# Editing a minibinder against a Bacillus minor capsid protein

The target was a putative minor capsid protein from Bacillus, or possibly one domain of it. Its site took in the N-terminal stretch, including Pro6 and Leu9, a strand and loop running from Arg39 onward, and residues around Tyr97. The starting minibinder, 80 residues long, faced this surface mainly with its first two helices and the loop between them.

Target sequence: MVKPIPIQLLIHSVQYEEFKGSGSFGDEWEASKALTNVRVEAPTTLQRTETREDKVAQAILFYDCALSNPKNIQFKENDKITFNNKTMYVKTVDPIYGFTLHHYELVLV

Starting binder: GEEEEYYYPYFRFWFRLFFNFLENVVNGEAEYDGDEEILLILLREYSEDIEEVLDELEERYPRPVRRVRRLLREFRRRNQ

Predicted structure:
Amino acid sequence: MVKPIPIQLLIHSVQYEEFKGSGSFGDEWEASKALTNVRVEAPTTLQRTETREDKVAQAILFYDCALSNPKNIQFKENDKITFNNKTMYVKTVDPIYGFTLHHYELVLV
Amino acid sequence: GEEEEYYYPYFRFWFRLFFNFLENVVNGEAEYDGDEEILLILLREYSEDIEEVLDELEERYPRPVRRVRRLLREFRRRNQ
């Protein structure tokens, strides 16, 4: 098994609301829960060059399948993330595999 | 073969996070005082892996690699 992301990087907590879908009164999300042991980084040009991510990302969130909590989250587009009173939405969910699923990288807009 | 298939470069699973972190620390975008110390620890631990990844990327992405190497030199200079 590949070791998790170094714990020293996973110092952030965010509020996460899973997207339920669009209803009669607009978009709806599930109740907020904390994601802990994650890392939120400002996007950089190197990351965009490597991944072909175009722009407008406000942040990249790193969630480690071994160290981050809660477990067994199925991230999807339009999930809501609030960090430091800034609300952002998942645009891209990028699962990263070693031998098994290792971590997720979420592009937040 | 030897142990080549057994050896799997751990750093390669999160090198994108590392390079993001490096750029943000060097450019003063780090929000926490401890991030420079964490970067020093990671540089000491993974210096060889970092260099291997940069060498592999250099042919396809010479400008991004040159930028990362400049960031590494700048950080090392600040922390002497």

All structures and outcomes here were computed, and no binding was measured. Each trial was built on and compared with the best design so far, called the reference.

## 1. E23V

The E23V variant was predicted to bind much worse. Glu23, in the binder's first helix, had rested against target Thr44, and with valine there the complex could not be modelled reliably. That contact hardly explains so large an effect, though the carboxylate may have mattered.

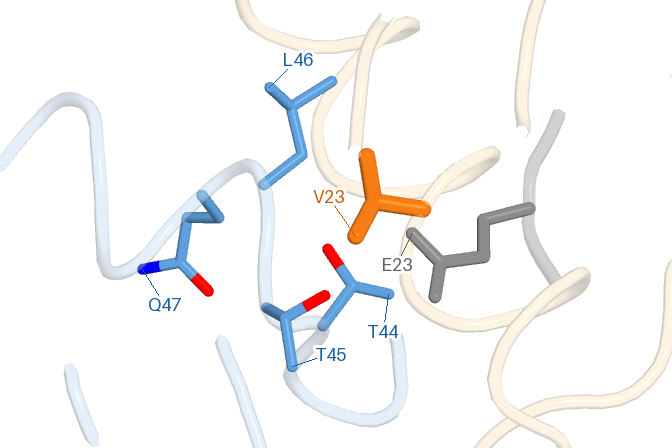
E23V overlaid on the earlier pose near target Thr44 and Leu46, with the old side chain gray, the new one orange and target residues blue. Dashes in these pictures mark polar contacts in a single prediction; the text goes by what most predictions agree on, which may be fewer bonds.

## 2. Y10F+N20D+E23Q

What Y10F+N20D+E23Q did, basically, was sharply reduce predicted binding. Binder Tyr10 had hydrogen-bonded to the target's Pro4 backbone, Asn20 to its Thr44 and Ala42 backbone, and Glu23 had touched Thr44. No dependable pose emerged. Losing the tyrosine hydroxyl, the asparagine's donor group or the glutamate's charge could each have contributed.

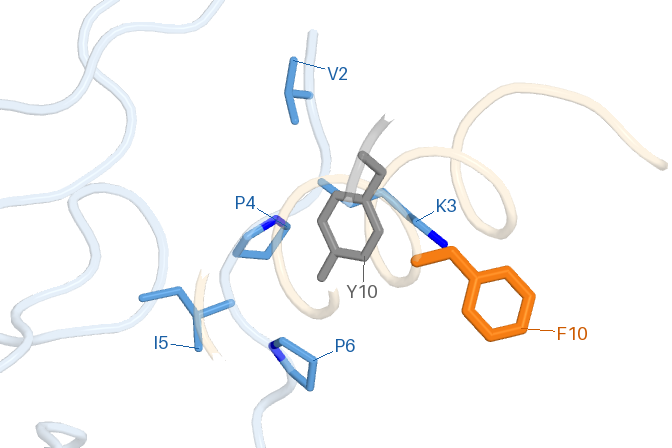
Y10F overlaid on the earlier pose beside target Val2, Lys3 and Pro4.

## 3. N24E+E31D

Our model estimated that N24E+E31D diminished binding. Binder Asn24 had hydrogen-bonded to target Glu41, and the loop's Glu31 to target Asn84. The new placement was uncertain, but Glu24 could have repelled Glu41, and the shorter Asp31 could have fallen short of its partner.

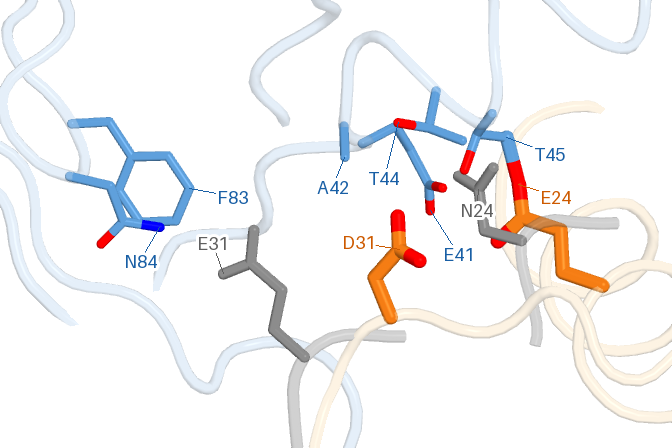
N24E and E31D near target Glu41 and Asn84.

## 4. F21H+Y46F+Y61F

The F21H+Y46F+Y61F variant was expected to bind worse, and its pose was unresolved. Binder Phe21 had covered target Leu9 and Arg39, Tyr61 had touched target Thr49, and Tyr46 had no regular partner. A polar histidine may have suited Leu9 poorly, although that edit was not tested alone.

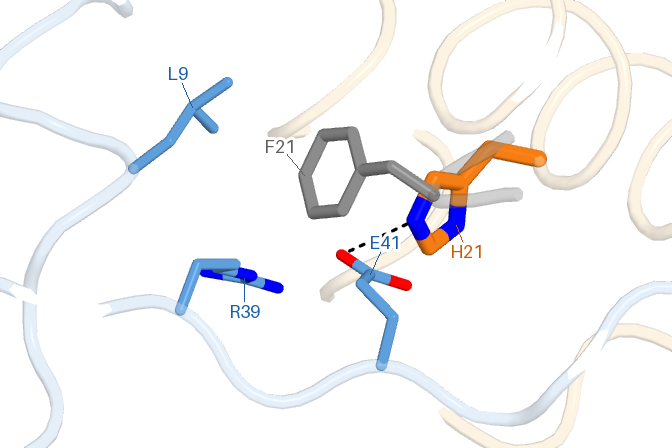
F21H beside target Leu9, Arg39 and Glu41.

## 5. E5L+E31Q

What E5L+E31Q did was boost predicted binding, making this the new reference. Binder position 5 lacked a lasting contact before and after. Gln31 gave up the glutamate's bond to target Asn84, settled against Glu41 and Ala42, and hydrogen-bonded to the Ala42 backbone. A neutral amide plausibly suited that acidic neighborhood, though the edits were not separated. Binder Arg16 also gained a salt bridge to target Glu105, while binder Asp35 came near the like-charged Glu41.

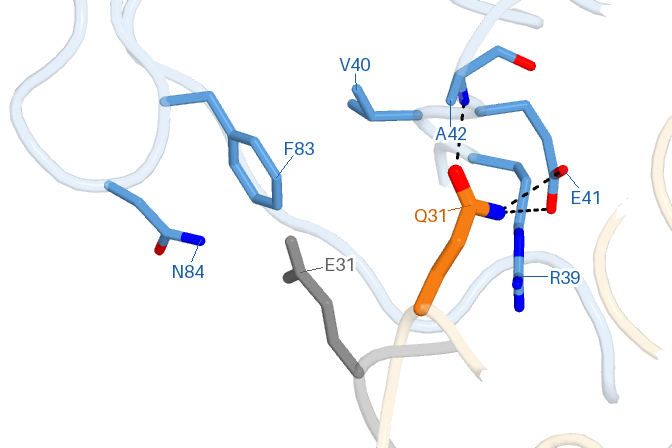
E31Q among target Glu41, Ala42 and Asn84.

## 6. W14L+D35Y+I38V

Our model estimated that W14L+D35Y+I38V greatly diminished binding, and it found no convincing pose. Binder Trp14 had lain against target Ile5 and Pro6, Ile38 against Gln8 and Leu9, and Asp35 had paired with target Arg39. Shrinking two hydrophobic side chains while removing a salt bridge presumably cost too much.

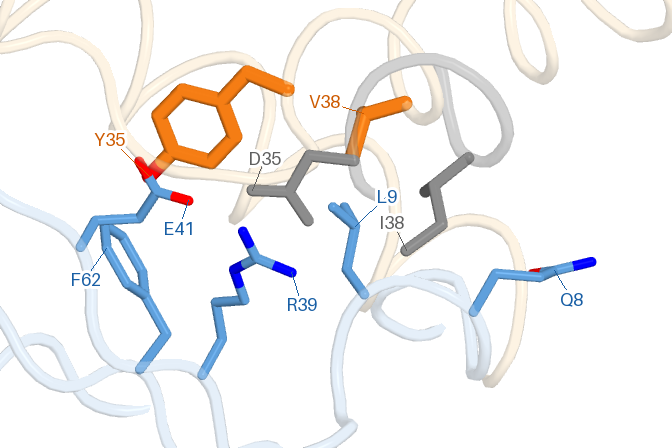
I38V and D35Y overlaid on the earlier pose near target Gln8, Leu9 and Arg39.

## 7. Q31M+I38M

The Q31M+I38M variant was predicted to bind worse. Binder Met31, lacking the amide, kept none of glutamine's contacts with target Glu41 and Ala42. Binder Met38 held target Gln8 but lost Leu9, and binder Leu42 slipped off target Pro6. Either set of losses could have been responsible.

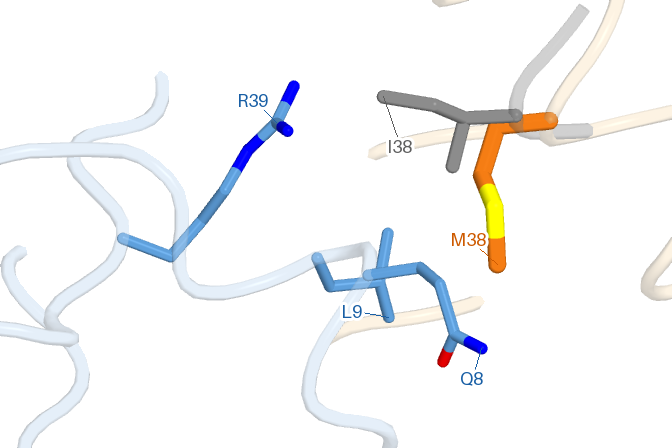
I38M beside target Gln8, Leu9 and Arg39.

## 8. L17K

What L17K did was cut predicted binding severely, leaving no reliable pose. Leu17, in the binder's first helix, had nestled among target Ile5, Leu9 and Phe62. This patch probably needed a compact, nonpolar partner, and burying a lysine's charge there would be costly.

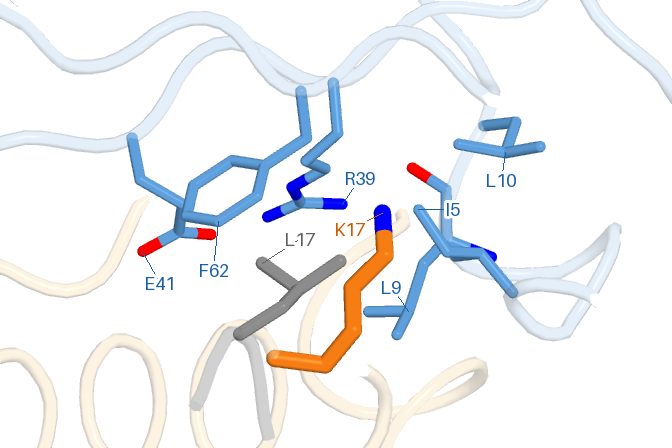
L17K overlaid on the earlier pose near target Ile5, Leu9 and Phe62.

## 9. L42Y+D49Y

Our model estimated that L42Y+D49Y diminished binding greatly. In the binder's second helix, Leu42 had fitted against target Pro6 and Leu9, and Asp49 had paired with target Lys3. The variant could not be placed with confidence. One tyrosine may have crowded the interface, and the other removed the salt bridge's negative charge.

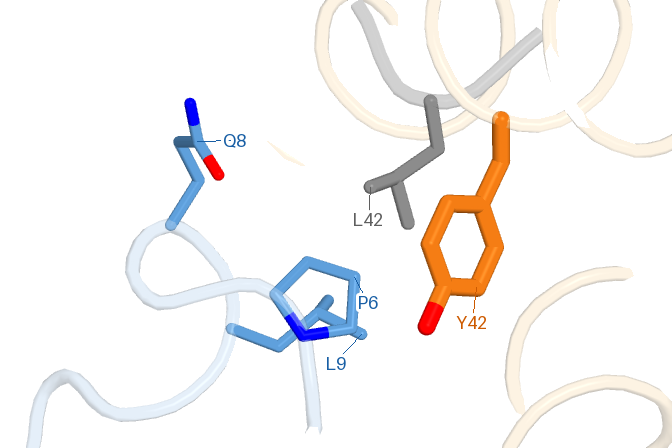
L42Y beside target Pro6, Gln8 and Leu9.

## 10. Y6E

The Y6E variant was predicted to bind better and became the reference. Binder Tyr6 had made no consistent contact. Glu6 hydrogen-bonded to the backbone of target Met1 and Val2 and touched both residues as well as Phe99. In this design, the carboxylate apparently helped secure the target's N-terminus. Binder Glu23 also gained a hydrogen bond to target Thr44.

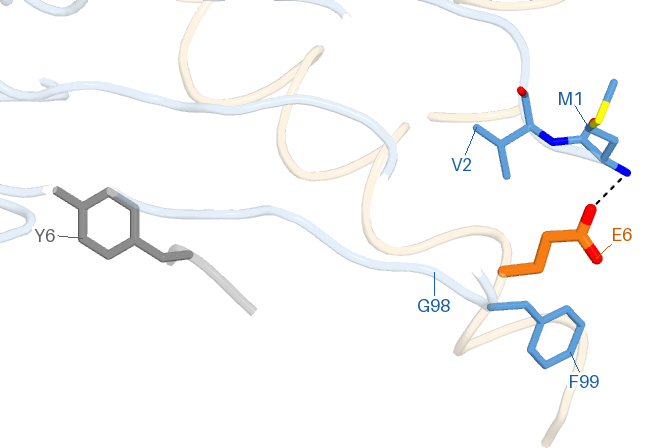
Y6E near target Met1, Val2 and Phe99, with the old binder overlaid on the new pose.

## 11. R12K+E23V

What R12K+E23V did was reduce predicted binding drastically, with no trustworthy pose. Binder Arg12 had no fixed partner at this stage, whereas Glu23 had hydrogen-bonded to target Thr44 and touched Leu46. Valine cannot make that bond, and its effect in trial 1 made it the likelier cause.

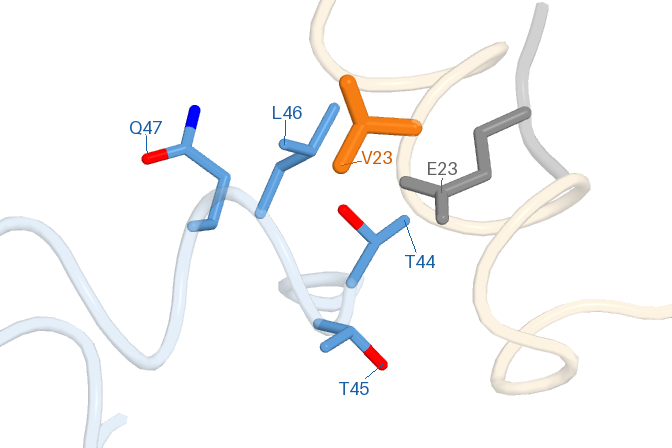
E23V overlaid on the earlier pose near target Thr44 and Leu46.

## 12. F13V+N20P+E59R

Our model estimated that F13V+N20P+E59R boosted binding, and all three edits were carried forward. Binder Phe13 had only grazed target His103, while the smaller Val13 met target Ile5. Binder Pro20 lost the asparagine's hydrogen bond but sat against target Thr44 and Gln47. Position 59 stayed clear of the target. Binder Tyr7 gained target Val2, and binder Arg16 lost a salt bridge to target Asp94. Compact side chains may have seated the helix better, even though proline usually disrupts helices.

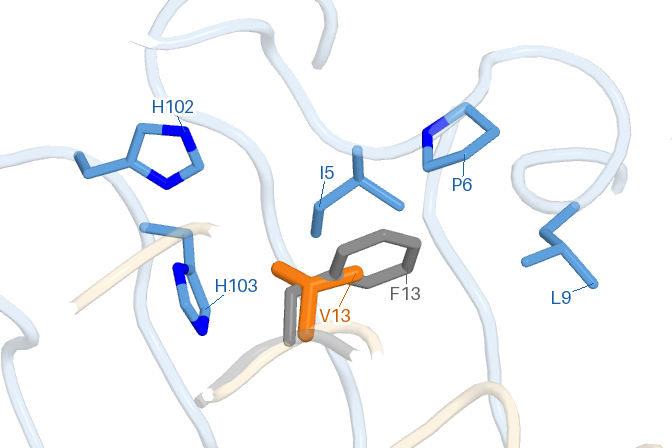
F13V near target Ile5, His102 and His103.

## 13. L17Y+Y32L+D49T

The L17Y+Y32L+D49T variant was expected to bind far worse, and its placement was uncertain. Binder Leu17 had touched target Leu9, Arg39, Glu41 and Phe62. Binder Tyr32 had lain against target His12, Arg39 and Phe83 and hydrogen-bonded to the Val40 backbone, while binder Asp49 had paired with target Lys3. Crowding at 17, a lost aromatic anchor and a lost charge were all possible causes.

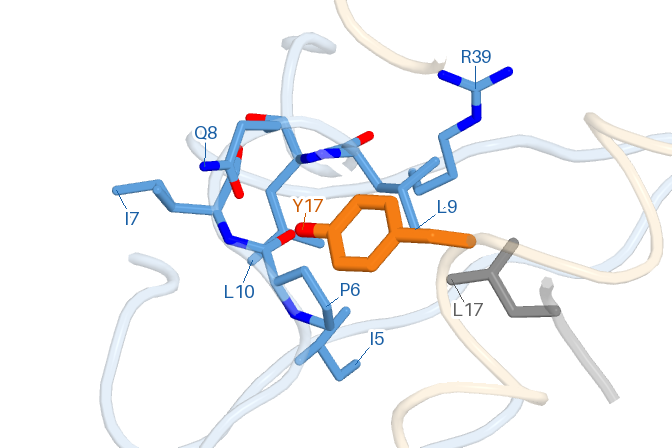
L17Y overlaid on the earlier pose near target Ile5, Leu9 and Arg39.

## 14. F15N+F21I+I38Y

What F15N+F21I+I38Y did was lower predicted binding steeply. Binder position 15 remained marginal, brushing target Arg48 instead of Gln47. Binder Ile21 kept target Arg39 but traded Leu9 for Glu41, and binder Tyr38 traded target Ile11 for Pro6. Binder Tyr7 and Leu42 lost target Val2 and Gln8, respectively. The hydrophobic fit around Leu9 may have been disturbed.

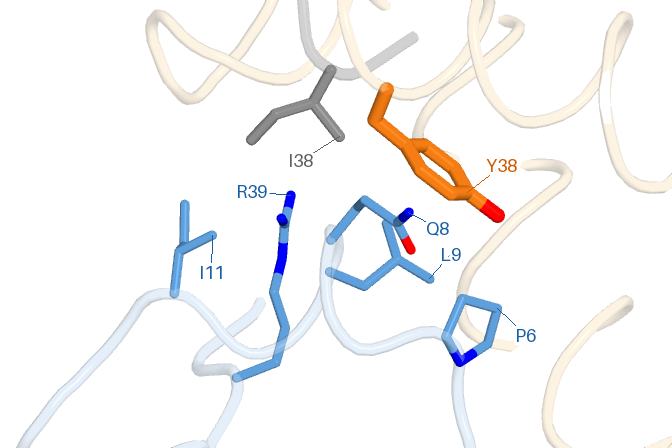
I38Y among target Pro6, Gln8, Leu9 and Ile11.

## 15. P20Y+Y46T+D49F

Our model estimated that P20Y+Y46T+D49F greatly diminished binding, and it settled on no clear pose. Binder Pro20 had met target Thr44 and Gln47, binder Tyr46 had covered target Pro6, and binder Asp49 had paired with target Lys3. Extra bulk at 20, a missing ring at 46 or the lost charge could each have hurt.

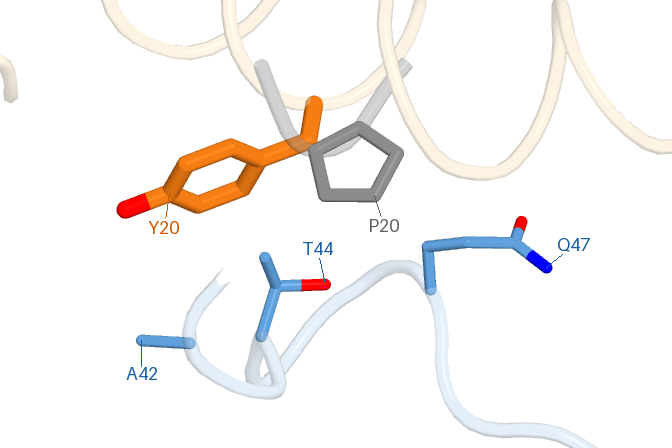
P20Y beside target Ala42, Thr44 and Gln47.

## 16. Y10W+R12K+D35N

The Y10W+R12K+D35N variant was predicted to bind much worse. Binder Trp10 kept target Val2 but lost Lys3. Binder Arg12 had by now engaged target Ile96 and formed a salt bridge with Glu105, whereas lysine merely skimmed Tyr97. Binder Asn35 escaped the like charge of target Glu41 but forfeited the bridge to Arg39. Binder Glu6, Tyr7 and Tyr8 also shed contacts, suggesting a loosened first helix, although Phe21 gained target Glu41.

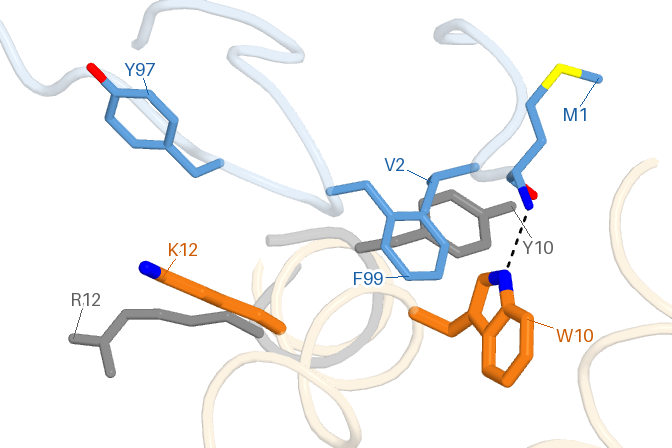
R12K and Y10W near target Val2, Tyr97 and Phe99, with the old binder overlaid on the new pose.

## 17. Y7S+V13A+P64E

What Y7S+V13A+P64E did was raise predicted binding, so it became the reference. Binder Ser7 gave up target Val2, Ala13 kept target Ile5, and Glu64, in the third helix, made a faint new contact with target Leu46. Elsewhere, binder Tyr10 reached target Pro4 and binder Tyr46 hydrogen-bonded to target Gln8. Smaller side chains may have allowed a closer approach, but no single edit could be credited.

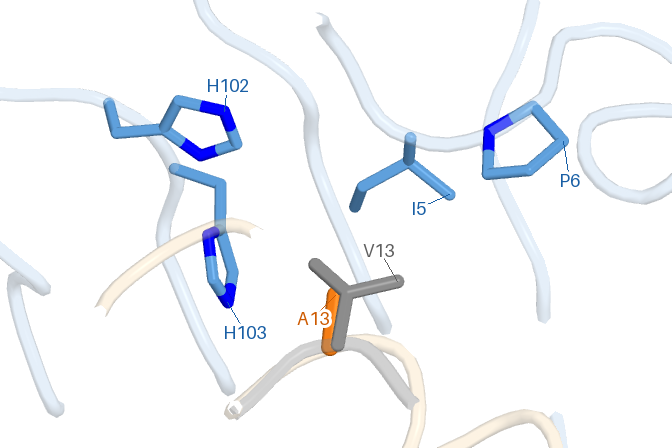
V13A near target Ile5, Pro6 and His103.

## 18. A13V+E45D+Y46N

Our model estimated that A13V+E45D+Y46N diminished binding. Binder Val13 still touched target Ile5, and Asp45 newly grazed target Gln8. Binder Asn46 lost both the tyrosine's contact with target Pro6 and its bond to Gln8. Binder Tyr10, Trp14 and Leu17 also lost target Pro4, Pro6 and Arg39, respectively. Valine's bulk, the missing ring or both may have been responsible.

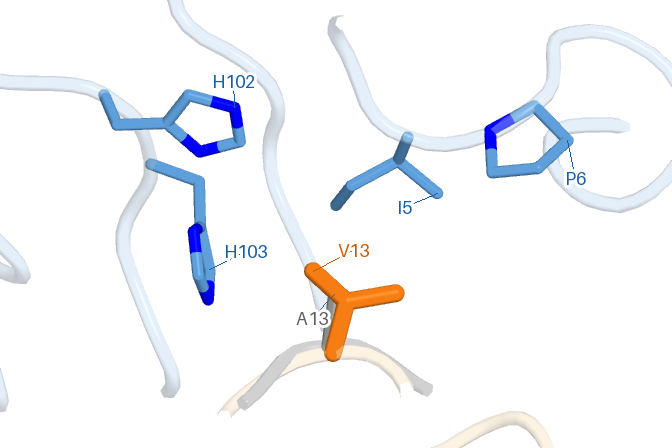
A13V near target Ile5, Pro6 and His103.

## 19. E6Y

The E6Y variant was predicted to bind about equally, and the reference stood. Binder Glu6 had touched target Val2 and Phe99, while the restored tyrosine touched Lys3 instead. Glutamate no longer made the backbone bonds seen in trial 10, so its advantage probably depended on the surrounding design.

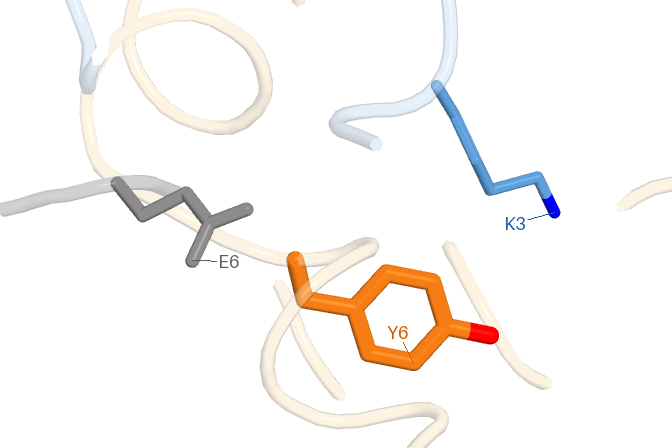
E6Y beside target Lys3, with the old binder overlaid on the new pose.

## The final design

The best design came from trial 17 and carried E5L+Y6E+Y7S+F13A+N20P+E31Q+E59R+P64E. It was predicted to bind far better than the start, with a confidently modelled interface.

Final binder: GEEELESYPYFRAWFRLFFPFLENVVNGEAQYDGDEEILLILLREYSEDIEEVLDELERRYPREVRRVRRLLREFRRRNQ

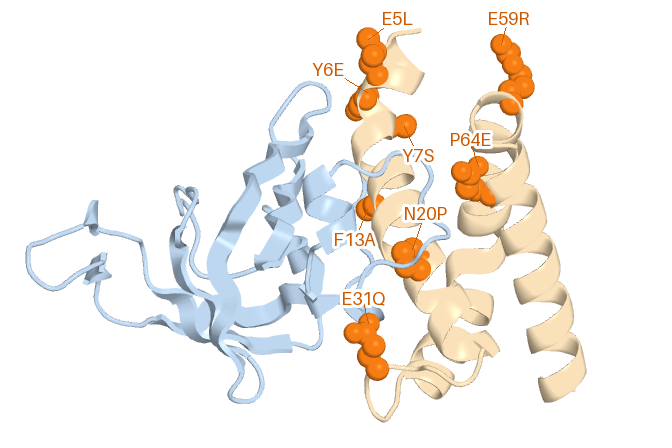
The whole final complex, with the target pale blue, the binder pale orange and side chains that differ from the start as orange spheres.

## What this target wants

The predictions favored a close hydrophobic fit over target Ile5, Pro6, Leu9 and Phe62, supplied by binder Trp14, Leu17, Phe21, Ile38, Leu42 and Tyr46. They also favored compact residues at binder positions 13 and 20, and tyrosines at 10 and 32.

Around that core, the preferred design matched the target's charges: binder Arg12 and Arg16 with target Glu105, binder Asp35 with target Arg39, and binder Asp49 with target Lys3. Binder Gln31 offered a neutral amide to target Glu41 and Ala42, and binder Glu23 lay by the loop bearing target Thr44 and Leu46. Binder position 6 ultimately tolerated glutamate or tyrosine.

The clearest things to avoid were lysine at binder position 17 and valine at 23, each tested alone. With less certainty, since these edits came in groups, the predictions also disfavored bulky aromatics at 17, 20, 38 and 42, small replacements for Tyr46, and removing the acids at 35 and 49.